The target is a bacterial Cupin 2 conserved barrel domain-containing protein.

Target sequence: MPKKSYKENLVDKPAYEVGSQQVIKGRQNPTMTFMSNDLVPGSNAYIEIGWIYEMPSPNPHIGIHTHDYPEIVLHIGTDPKNPEYLGGKIEFTVGDEKLVIEKTSALFIPKGVKHGPLTWKSVVKPHIQMVVMPGAGTIKESNPAGYLPSAKNKRKTKRSS

Starting nanobody, numbered sequentially along its chain: QVQLQESGGGLVQAGGSLRLSCAASGRTFGIPAIGWFRQAPGKEREFVATIIEYRDRTYYTDSVKGRFTISRDNAKNTVYLQMNSLKPDDTAVYYCAAKVRTRGSSRDENNYAYWGQGTQVTVSS

The predicted pose of the binder on its target:
């Protein structure tokens, strides 16, 4: 029996979108994609990472939207001696509730729950935003609701809405 | 933006081979996926094959595995679909398409923003 190799499961170069229409000042452009079923079959998650260097512009650049996949949004501070320190303040509406993010954190958004806007109130230190969408790479992801919103297209997740 | 032009379609006897080409122009480097889809008369368009920019990873629908091979020639900005052991059921208009976003499956036509005009493949018995 051939021995399974895990070399191809290591994604050591991010994927980048081509033809991105909106540049968001103060943020890495484009963001880095490190995981998807396209990159690694069977991974069953979409993972995107981007640096926040300073106050983004536009801010917010993500409005109210919903999608058919859950989402985990992490904001990660970059001070290794103070790992819980974010270096920023963010307001993020999930459902009808405005949440305030001031620390290294992870936020789970169930599928179908409206969320946004996401607004930076301060950026004192660079930090990392990481987005994980579990299940956004299965065979069922090919259904019409499989599109994920960009800053330009954040009203609905359906293709023909 | 990206413009795509298919070629290489035609009439072929069952068991024969054809090679389709998808020539890309415009902003072509780094496109996350280029794929082939087909639509037979009276049927919905279906996924055939895709090639991912990262490591030229390829995916195929089950009915074409082992018979079709997708490949890329970066010097010519062209993606090929080599179709061997053709069957009458392979008769369709074949489209190439470009996926410029990194989100969403490369097997889902809804994730492809740019489309060619199609080339007819007819497999006679």
């Amino acid at each position: 029996m051939p021995k399974k190799s895990y070399k191809e499961n290591l994604v050591d170069k991010p994927a980048y979108e081509v033809g991105s229409q909106q540049v968001i000042k103060g943020r890495q452009n484009p963001t880095m994609t490190f995981m998807s079923n396209d990159l690694v079959p069977g991974s069953n998650a979409y993972i995107e990472i981007g640096w926040i260097y300073e106050m983004p512009s536009p801010n917010p650049h993500i409005g109210i939207h919903t999608h058919d996949y859950p989402e985990i949004v992490l904001h990660i501070g970059t001070d290794p001696k103070n790992p819980e320190y974010l270096g920023g303040k963010i307001e993020f509406t999930v459902g009808d509730e405005k949440l305030v993010i001031e620390k290294t954190s992870a936020l789970f958004i169930p599928k179908g729950v409206k969320h946004g806007p996401l607004t930076w109130k301060s950026v004192v230190k660079p930090h990392i935003q990481m987005v994980v969408m579990p299940g956004a790479g299965t065979i069922k992801e090919s259904n019409p609701a499989g599109y994920l919103p960009s800053a330009k297209n954040k009203r609905k997740t359906k293709r023909s809405s | 933006q990206v413009q795509l032009q298919e070629s290489g379609g035609g009439l072929v006897q069952a068991g024969g081979s054809l090679r389709l080409s998808c020539a890309a122009s415009g902003r072509t480097f780094g496109i996350p996926a280029i794929g082939w889809f087909r639509q037979a008369p009276g049927k919905e368009r279906e996924f055939v094959a895709t090639i991912i920019e990262y490591r030229d990873r390829t995916y195929y629908t089950d009915s074409v595995k082992g018979r079709f091979t997708i490949s890329r020639d970066n010097a010519k900005n062209t993606v090929y679909l080599q179709m061997n052991s053709l069957k009458p059921d392979d008769t369709a208009v074949y489209y190439c398409a470009a996926k410029v976003r990194t989100r969403g499956s490369s097997r889902d036509e809804n994730n492809y923003a740019y489309w060619g005009q199609g080339t007819q493949v007819t497999v006679s018995s």

All structures and binding outcomes here come from computational prediction, not from measurement.

## Round 1: Positions 55 and 100

What happens when the starting binder, our first reference, takes R55Q in CDR2 and V100Y in CDR3?

Result: Predicted affinity is essentially unchanged, and the reference stays. Q55 loses arginine's salt bridge to target D12, while binder R57 loses its own to target E8. At position 100, a backbone hydrogen bond moves from target V18 to G19, and binder R27 picks up the V18 backbone. Gains and losses may cancel.

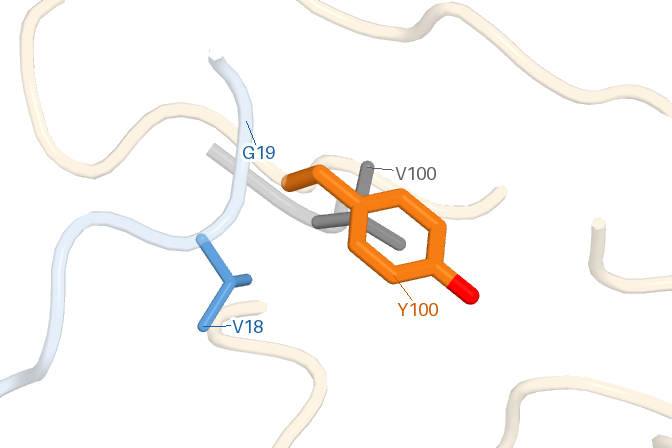
V100Y beside target V18 and G19, with the old side chain gray, the new one orange and target residues blue. Only one of the repeated predictions is pictured each time, with dashes for its possible hydrogen bonds; the text goes by what most predictions agree on, which may be fewer bonds.

## Round 2: Positions 102 and 106

How does the binder respond to T102G and S106W, both in CDR3?

Result: Predicted affinity falls sharply, and neither edit is kept. T102 lies against target A15, Y16, E17 and T33, hydrogen bonding to E17, T33 and Y46. S106 bonds to target D38 through both backbone and hydroxyl. The variant cannot be placed reliably. Glycine removes a side chain and tryptophan adds bulk, so either could be responsible.

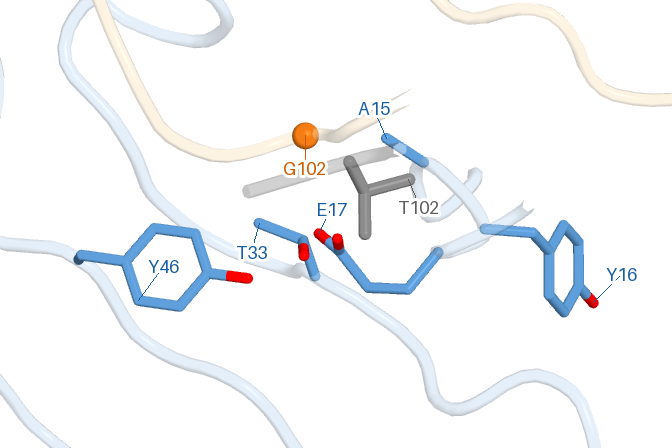
T102G with target A15, Y16, E17, T33 and Y46.

## Round 3: Position 106

What does S106D do on its own?

Result: The modelled interaction gets much weaker, so the reference stands. No dependable binding arrangement emerges. Serine can donate a hydrogen bond to the carboxylate of target D38, whereas aspartate offers a second negative charge. A lost bond plus repulsion is the likely explanation.

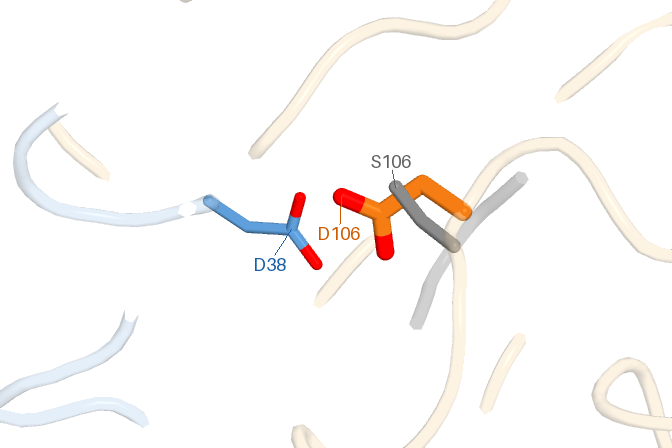
S106D next to target D38.

## Round 4: Positions 101 and 106

What follows from putting R101F and S106L into CDR3?

Result: The predicted effect is strongly negative, and both are dropped. R101 rests against target E17, and S106 bonds to target D38. Their replacements put hydrophobic groups where polar ones met acids, which plausibly suits neither site. The variant's placement is too uncertain to reveal new contacts or separate the edits.

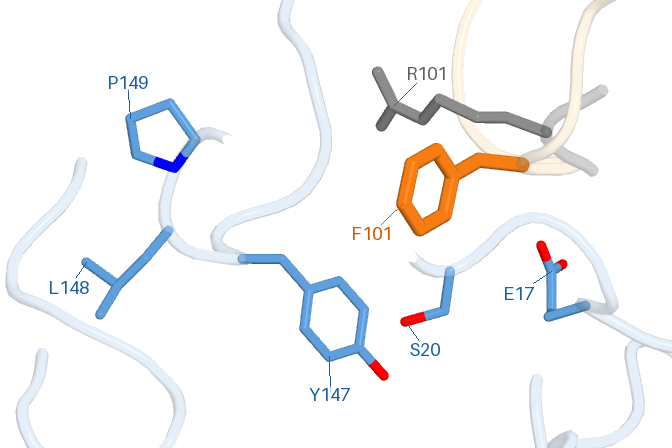
R101F among target E17, S20, Y147, L148 and P149.

## Round 5: Positions 101 and 106 again

And if the pair is R101H and S106V?

Result: Predicted affinity decreases, leaving the reference in place. H101 hydrogen bonds to target E17 and also touches G19 and P144. V106 keeps the backbone bond to target D38 but has no hydroxyl to offer, and binder K99 loses its salt bridge to that same acid. The losses around D38 may outweigh what histidine adds.

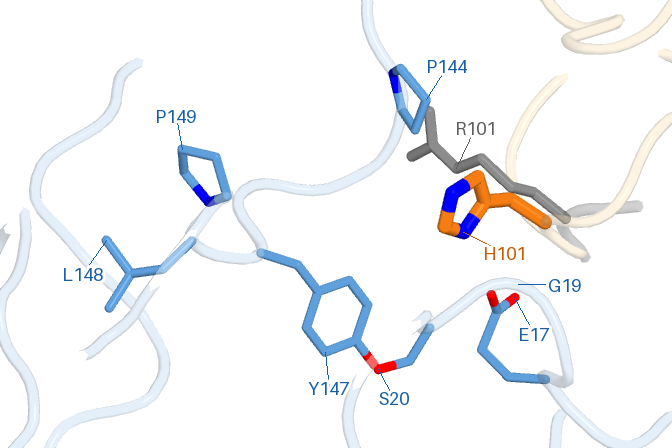
R101H with target E17, G19, S20 and P144 among the residues drawn.

## Round 6: Positions 54 and 106

Where do Y54I in CDR2 and S106T in CDR3 take the design?

Result: Predicted affinity drops steeply, and neither edit survives. Y54 lies against target V11, K13 and L39 and hydrogen bonds to D12; isoleucine has neither its ring nor its hydroxyl. T106 retains a hydroxyl, though its extra methyl could crowd target D38. With no trustworthy model of the complex, the blame cannot be divided.

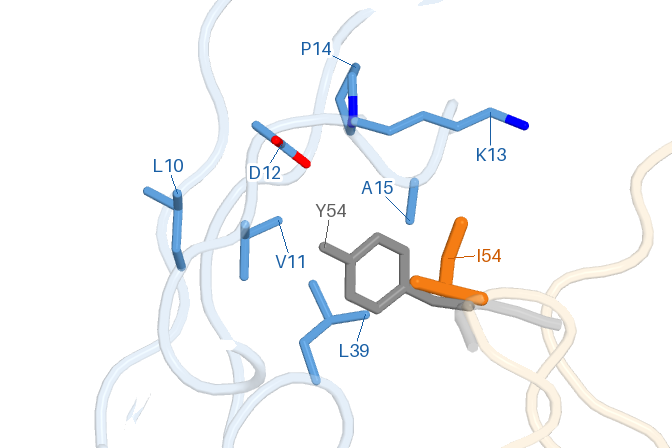
Y54I beside target residues L10 through A15, and L39.

## Round 7: Position 32

What comes of the single CDR1 edit P32H?

Result: Predicted affinity rises, and this design becomes the reference. Proline leans on target V18, whereas histidine hydrogen bonds to target D38. Giving that acid another polar partner probably helps. Binder V100 and R101 also gain contact with target G19 and S20, respectively, while binder Y54 loses some of its hold on target D12 and K13.

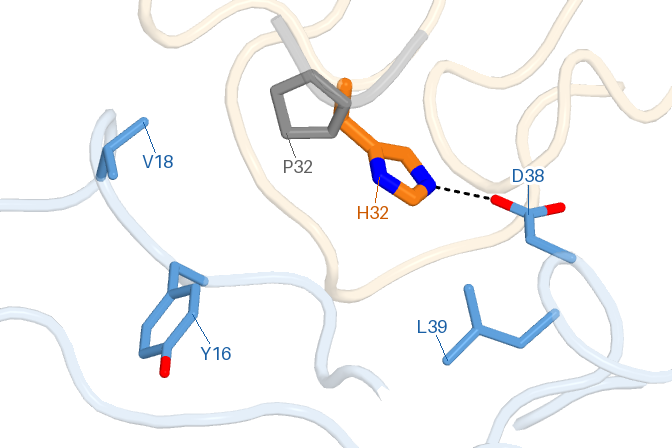
P32H with target Y16, V18, D38 and L39.

## Round 8: Position 101

With H32 in place, what is the effect of R101D in CDR3?

Result: Predicted affinity decreases greatly, and R101 stays. In the current reference, this arginine forms a salt bridge with target E17 and touches S20. Aspartate instead puts a negative charge close to E17. Attraction presumably turns into repulsion, which a new hydrogen bond from binder R27 to target Q21 does not offset.

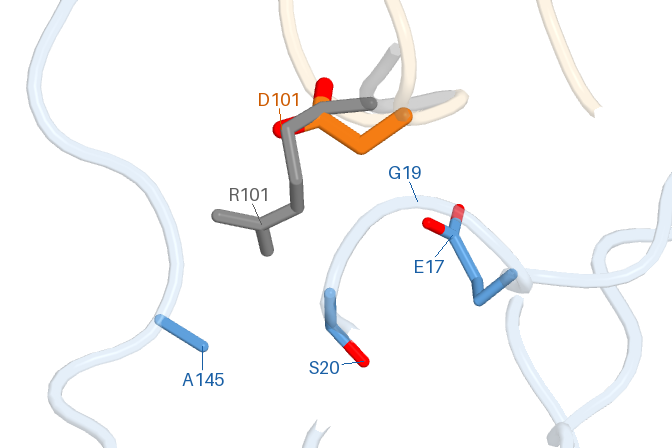
R101D near target E17, G19, S20 and A145.

## Round 9: Positions 53 and 111

How do E53K in CDR2 and N111M in CDR3 fare together?

Result: The modelled interaction gets stronger, and both edits enter the reference. N111 only grazes target E141 and S142, while the longer methionine settles against E141. Binder D108 gains a bond to the target E141 backbone and binder R101 reaches target Y147, although binder R103 loses its salt bridge to target E48. Position 53 has no lasting contact either way, but reversing its charge could favor this acidic surface, so neither edit earns sole credit.

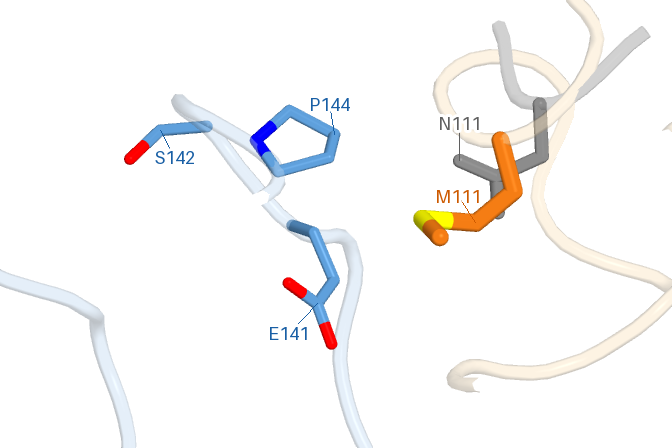
N111M alongside target E141, S142 and P144.

## Round 10: Position 101 revisited

What if the edit in CDR3 is R101N?

Result: Predicted affinity falls a long way, and the edit is discarded. Arginine lies against target E17 and Y147 and pairs with the charge of E17; the short, neutral asparagine merely brushes target E17 and S20. The binder shifts, and its E109 and N110 lose their bonds to target K140 and E141. Avoiding repulsion is apparently not enough here: reach and positive charge both seem useful.

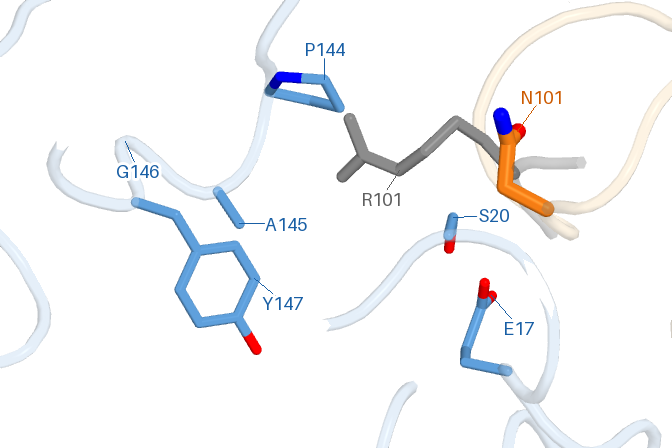
R101N with target E17, S20 and P144 through Y147.

## Round 11: Positions 100 and 103

What do V100T and R103G do to CDR3?

Result: The predicted effect is heavily negative, so the reference holds. V100 has only glancing contact with the target, but R103 lies against target Y46 and M133. Glycine removes that long side chain and loosens the loop, making it the likelier cause. This remains a guess, since the edits come together and the variant finds no convincing position on the target.

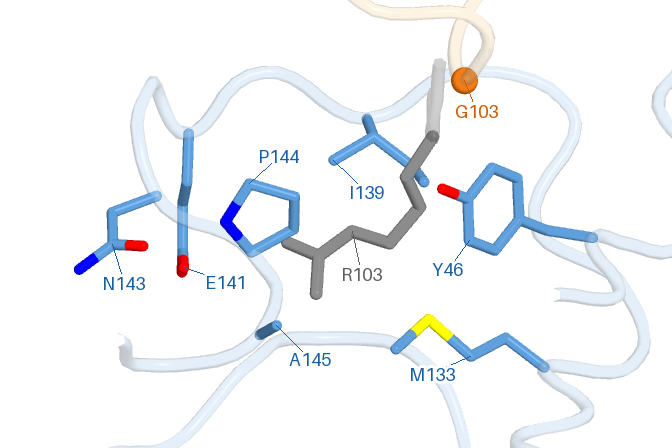
R103G with target Y46, M133, I139 and E141 among the residues drawn.

## Round 12: Position 99

How does the design take K99H in CDR3?

Result: Predicted affinity falls, and lysine is retained. K99 makes a salt bridge with target D38, whereas histidine, shorter and mostly neutral, holds no steady contact. The binder moves, and its R101, T102 and R103 lose links to target Y147, Y46 and M133, respectively. The salt bridge may help position the whole loop.

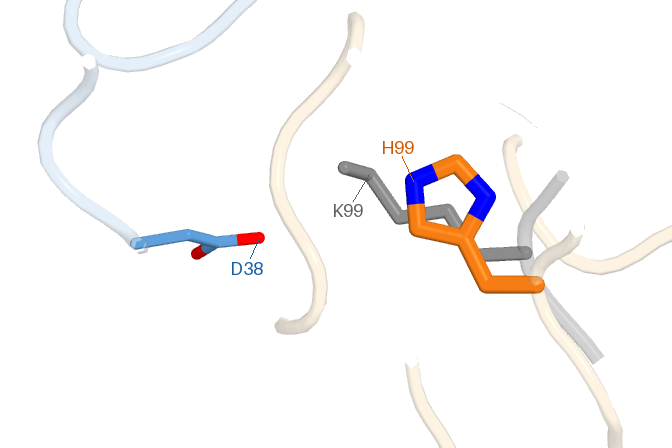
K99H near target D38.

## Round 13: Positions 99 and 110

What about K99R together with N110A, also in CDR3?

Result: The modelled interaction gets weaker, and neither edit goes forward. R99 preserves the salt bridge to target D38, but A110 loses asparagine's hydrogen bond to the target E141 backbone and only skims P144. The binder shifts, breaking the salt bridge between its E109 and target K140. The missing amide, the bulkier arginine or both could be at fault.

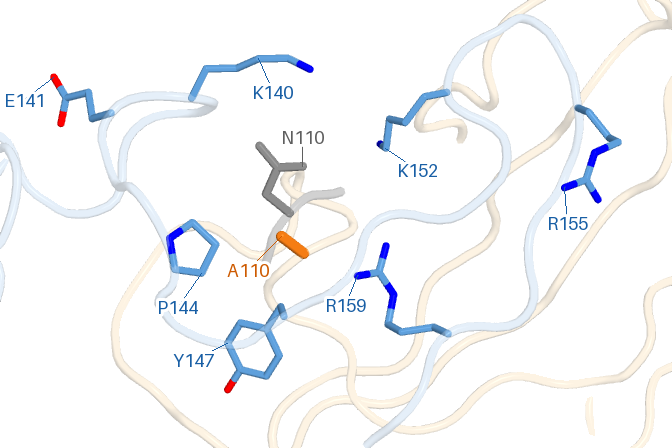
N110A with target K140, E141, P144 and Y147 among the residues drawn.

## Round 14: Positions 30 and 52

What changes with G30S in CDR1 and I52V in CDR2?

Result: Predicted affinity increases, and the pair joins the reference. Like glycine, S30 hardly reaches target V18 and G19; like isoleucine, V52 sits against target D38. Binder Y59 regains a bond to the target N37 backbone, and binder F29 leaves target V18. That Y59 bond also appears in variants that fare worse, so the contacts do not really explain the gain.

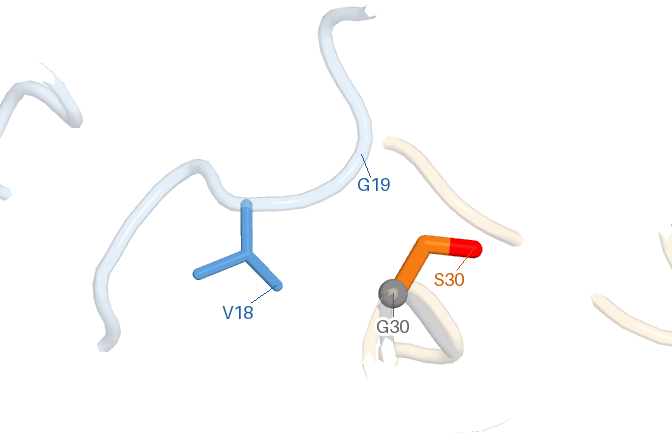
G30S near target V18 and G19.

## Round 15: Positions 30 and 111

What happens when S30G restores the CDR1 glycine and M111D alters CDR3?

Result: Predicted affinity decreases sharply, and the reference keeps S30 and M111. Position 30 remains at the fringe of the interface. Methionine lies against target E141, but aspartate brings a like charge close to it, and the salt bridge from binder K99 to target D38 disappears. Repulsion is the likelier cause, though the reversion may contribute.

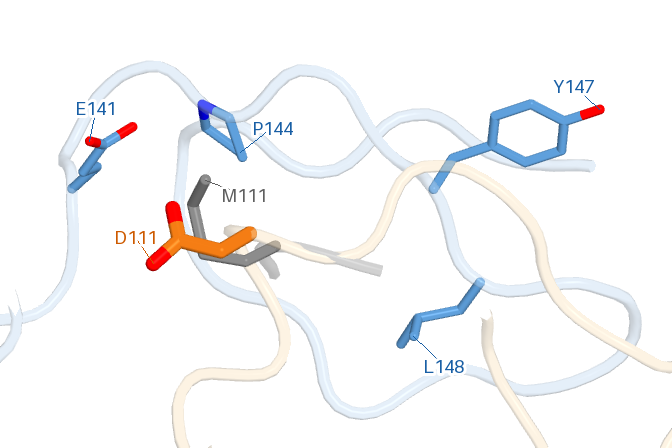
M111D with target E141, P144, Y147 and L148.

## Round 16: Positions 100 and 102

How does CDR3 respond to two tyrosines, V100Y and T102Y?

Result: The predicted effect is negative, and both are set aside. Y100 keeps valine's contact with target P149 and adds S20. Y102 reaches target A15, S36 and L39 but gives up threonine's side-chain bonds to target E17, T33 and Y46. Binder H32 and S106 each lose a bond to target D38. Since V100Y is tolerated in round 1, albeit in another context, the ring at 102 is the stronger suspect.

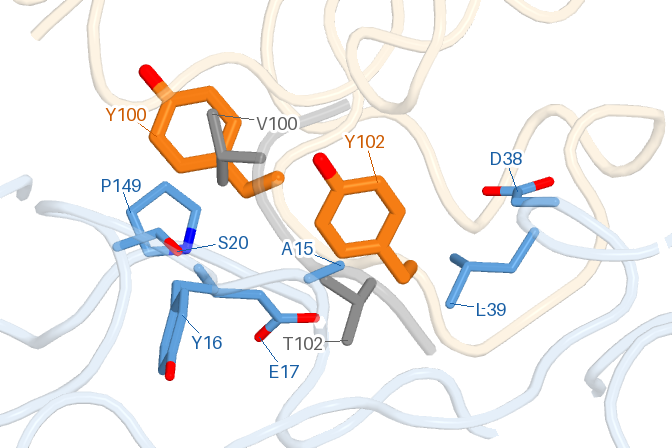
T102Y and V100Y with target A15, Y16, E17, S20, D38, L39 and P149.

## The best design

The round 14 reference is the best overall, carrying G30S, P32H, I52V, E53K and N111M. Its predicted affinity is far above that of the start, and its interface is modelled with confidence.

Final sequence: QVQLQESGGGLVQAGGSLRLSCAASGRTFSIHAIGWFRQAPGKEREFVATIVKYRDRTYYTDSVKGRFTISRDNAKNTVYLQMNSLKPDDTAVYYCAAKVRTRGSSRDENMYAYWGQGTQVTVSS

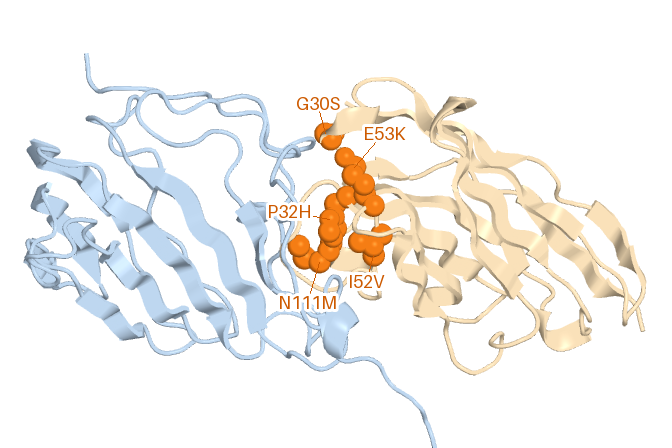
The final complex, with the target pale blue, the binder pale orange and side chains that differ from the start as orange spheres.

## What this target wants

The predictions favor hydrogen-bond donors and positive charge facing the target's acids. Around target D38, that means binder H32, K99 and a small hydroxyl at S106, with V52 and Y59 alongside. At target E17, it means the long, charged R101 and the compact T102, which also bonds to target T33 and Y46.

The modelled interface extends to either side. Binder Y54 covers target V11 and L39, while binder R55 and R57 pair with target D12 and E8, although round 1 suggests those bridges can be spared. Binder R103 lays a long side chain against target Y46, M133 and Y147. Binder residues 108 to 111 hold target K140 and E141, with an acid at 109, an amide at 110 and uncharged methionine at 111.

The predictions argue against acids at binder positions 101, 106 and 111, and against shorter, neutral residues at 99 and 101. They also favor leaving T102 and S106 alone: every variant that replaces either fares worse, though only S106D is tried in isolation.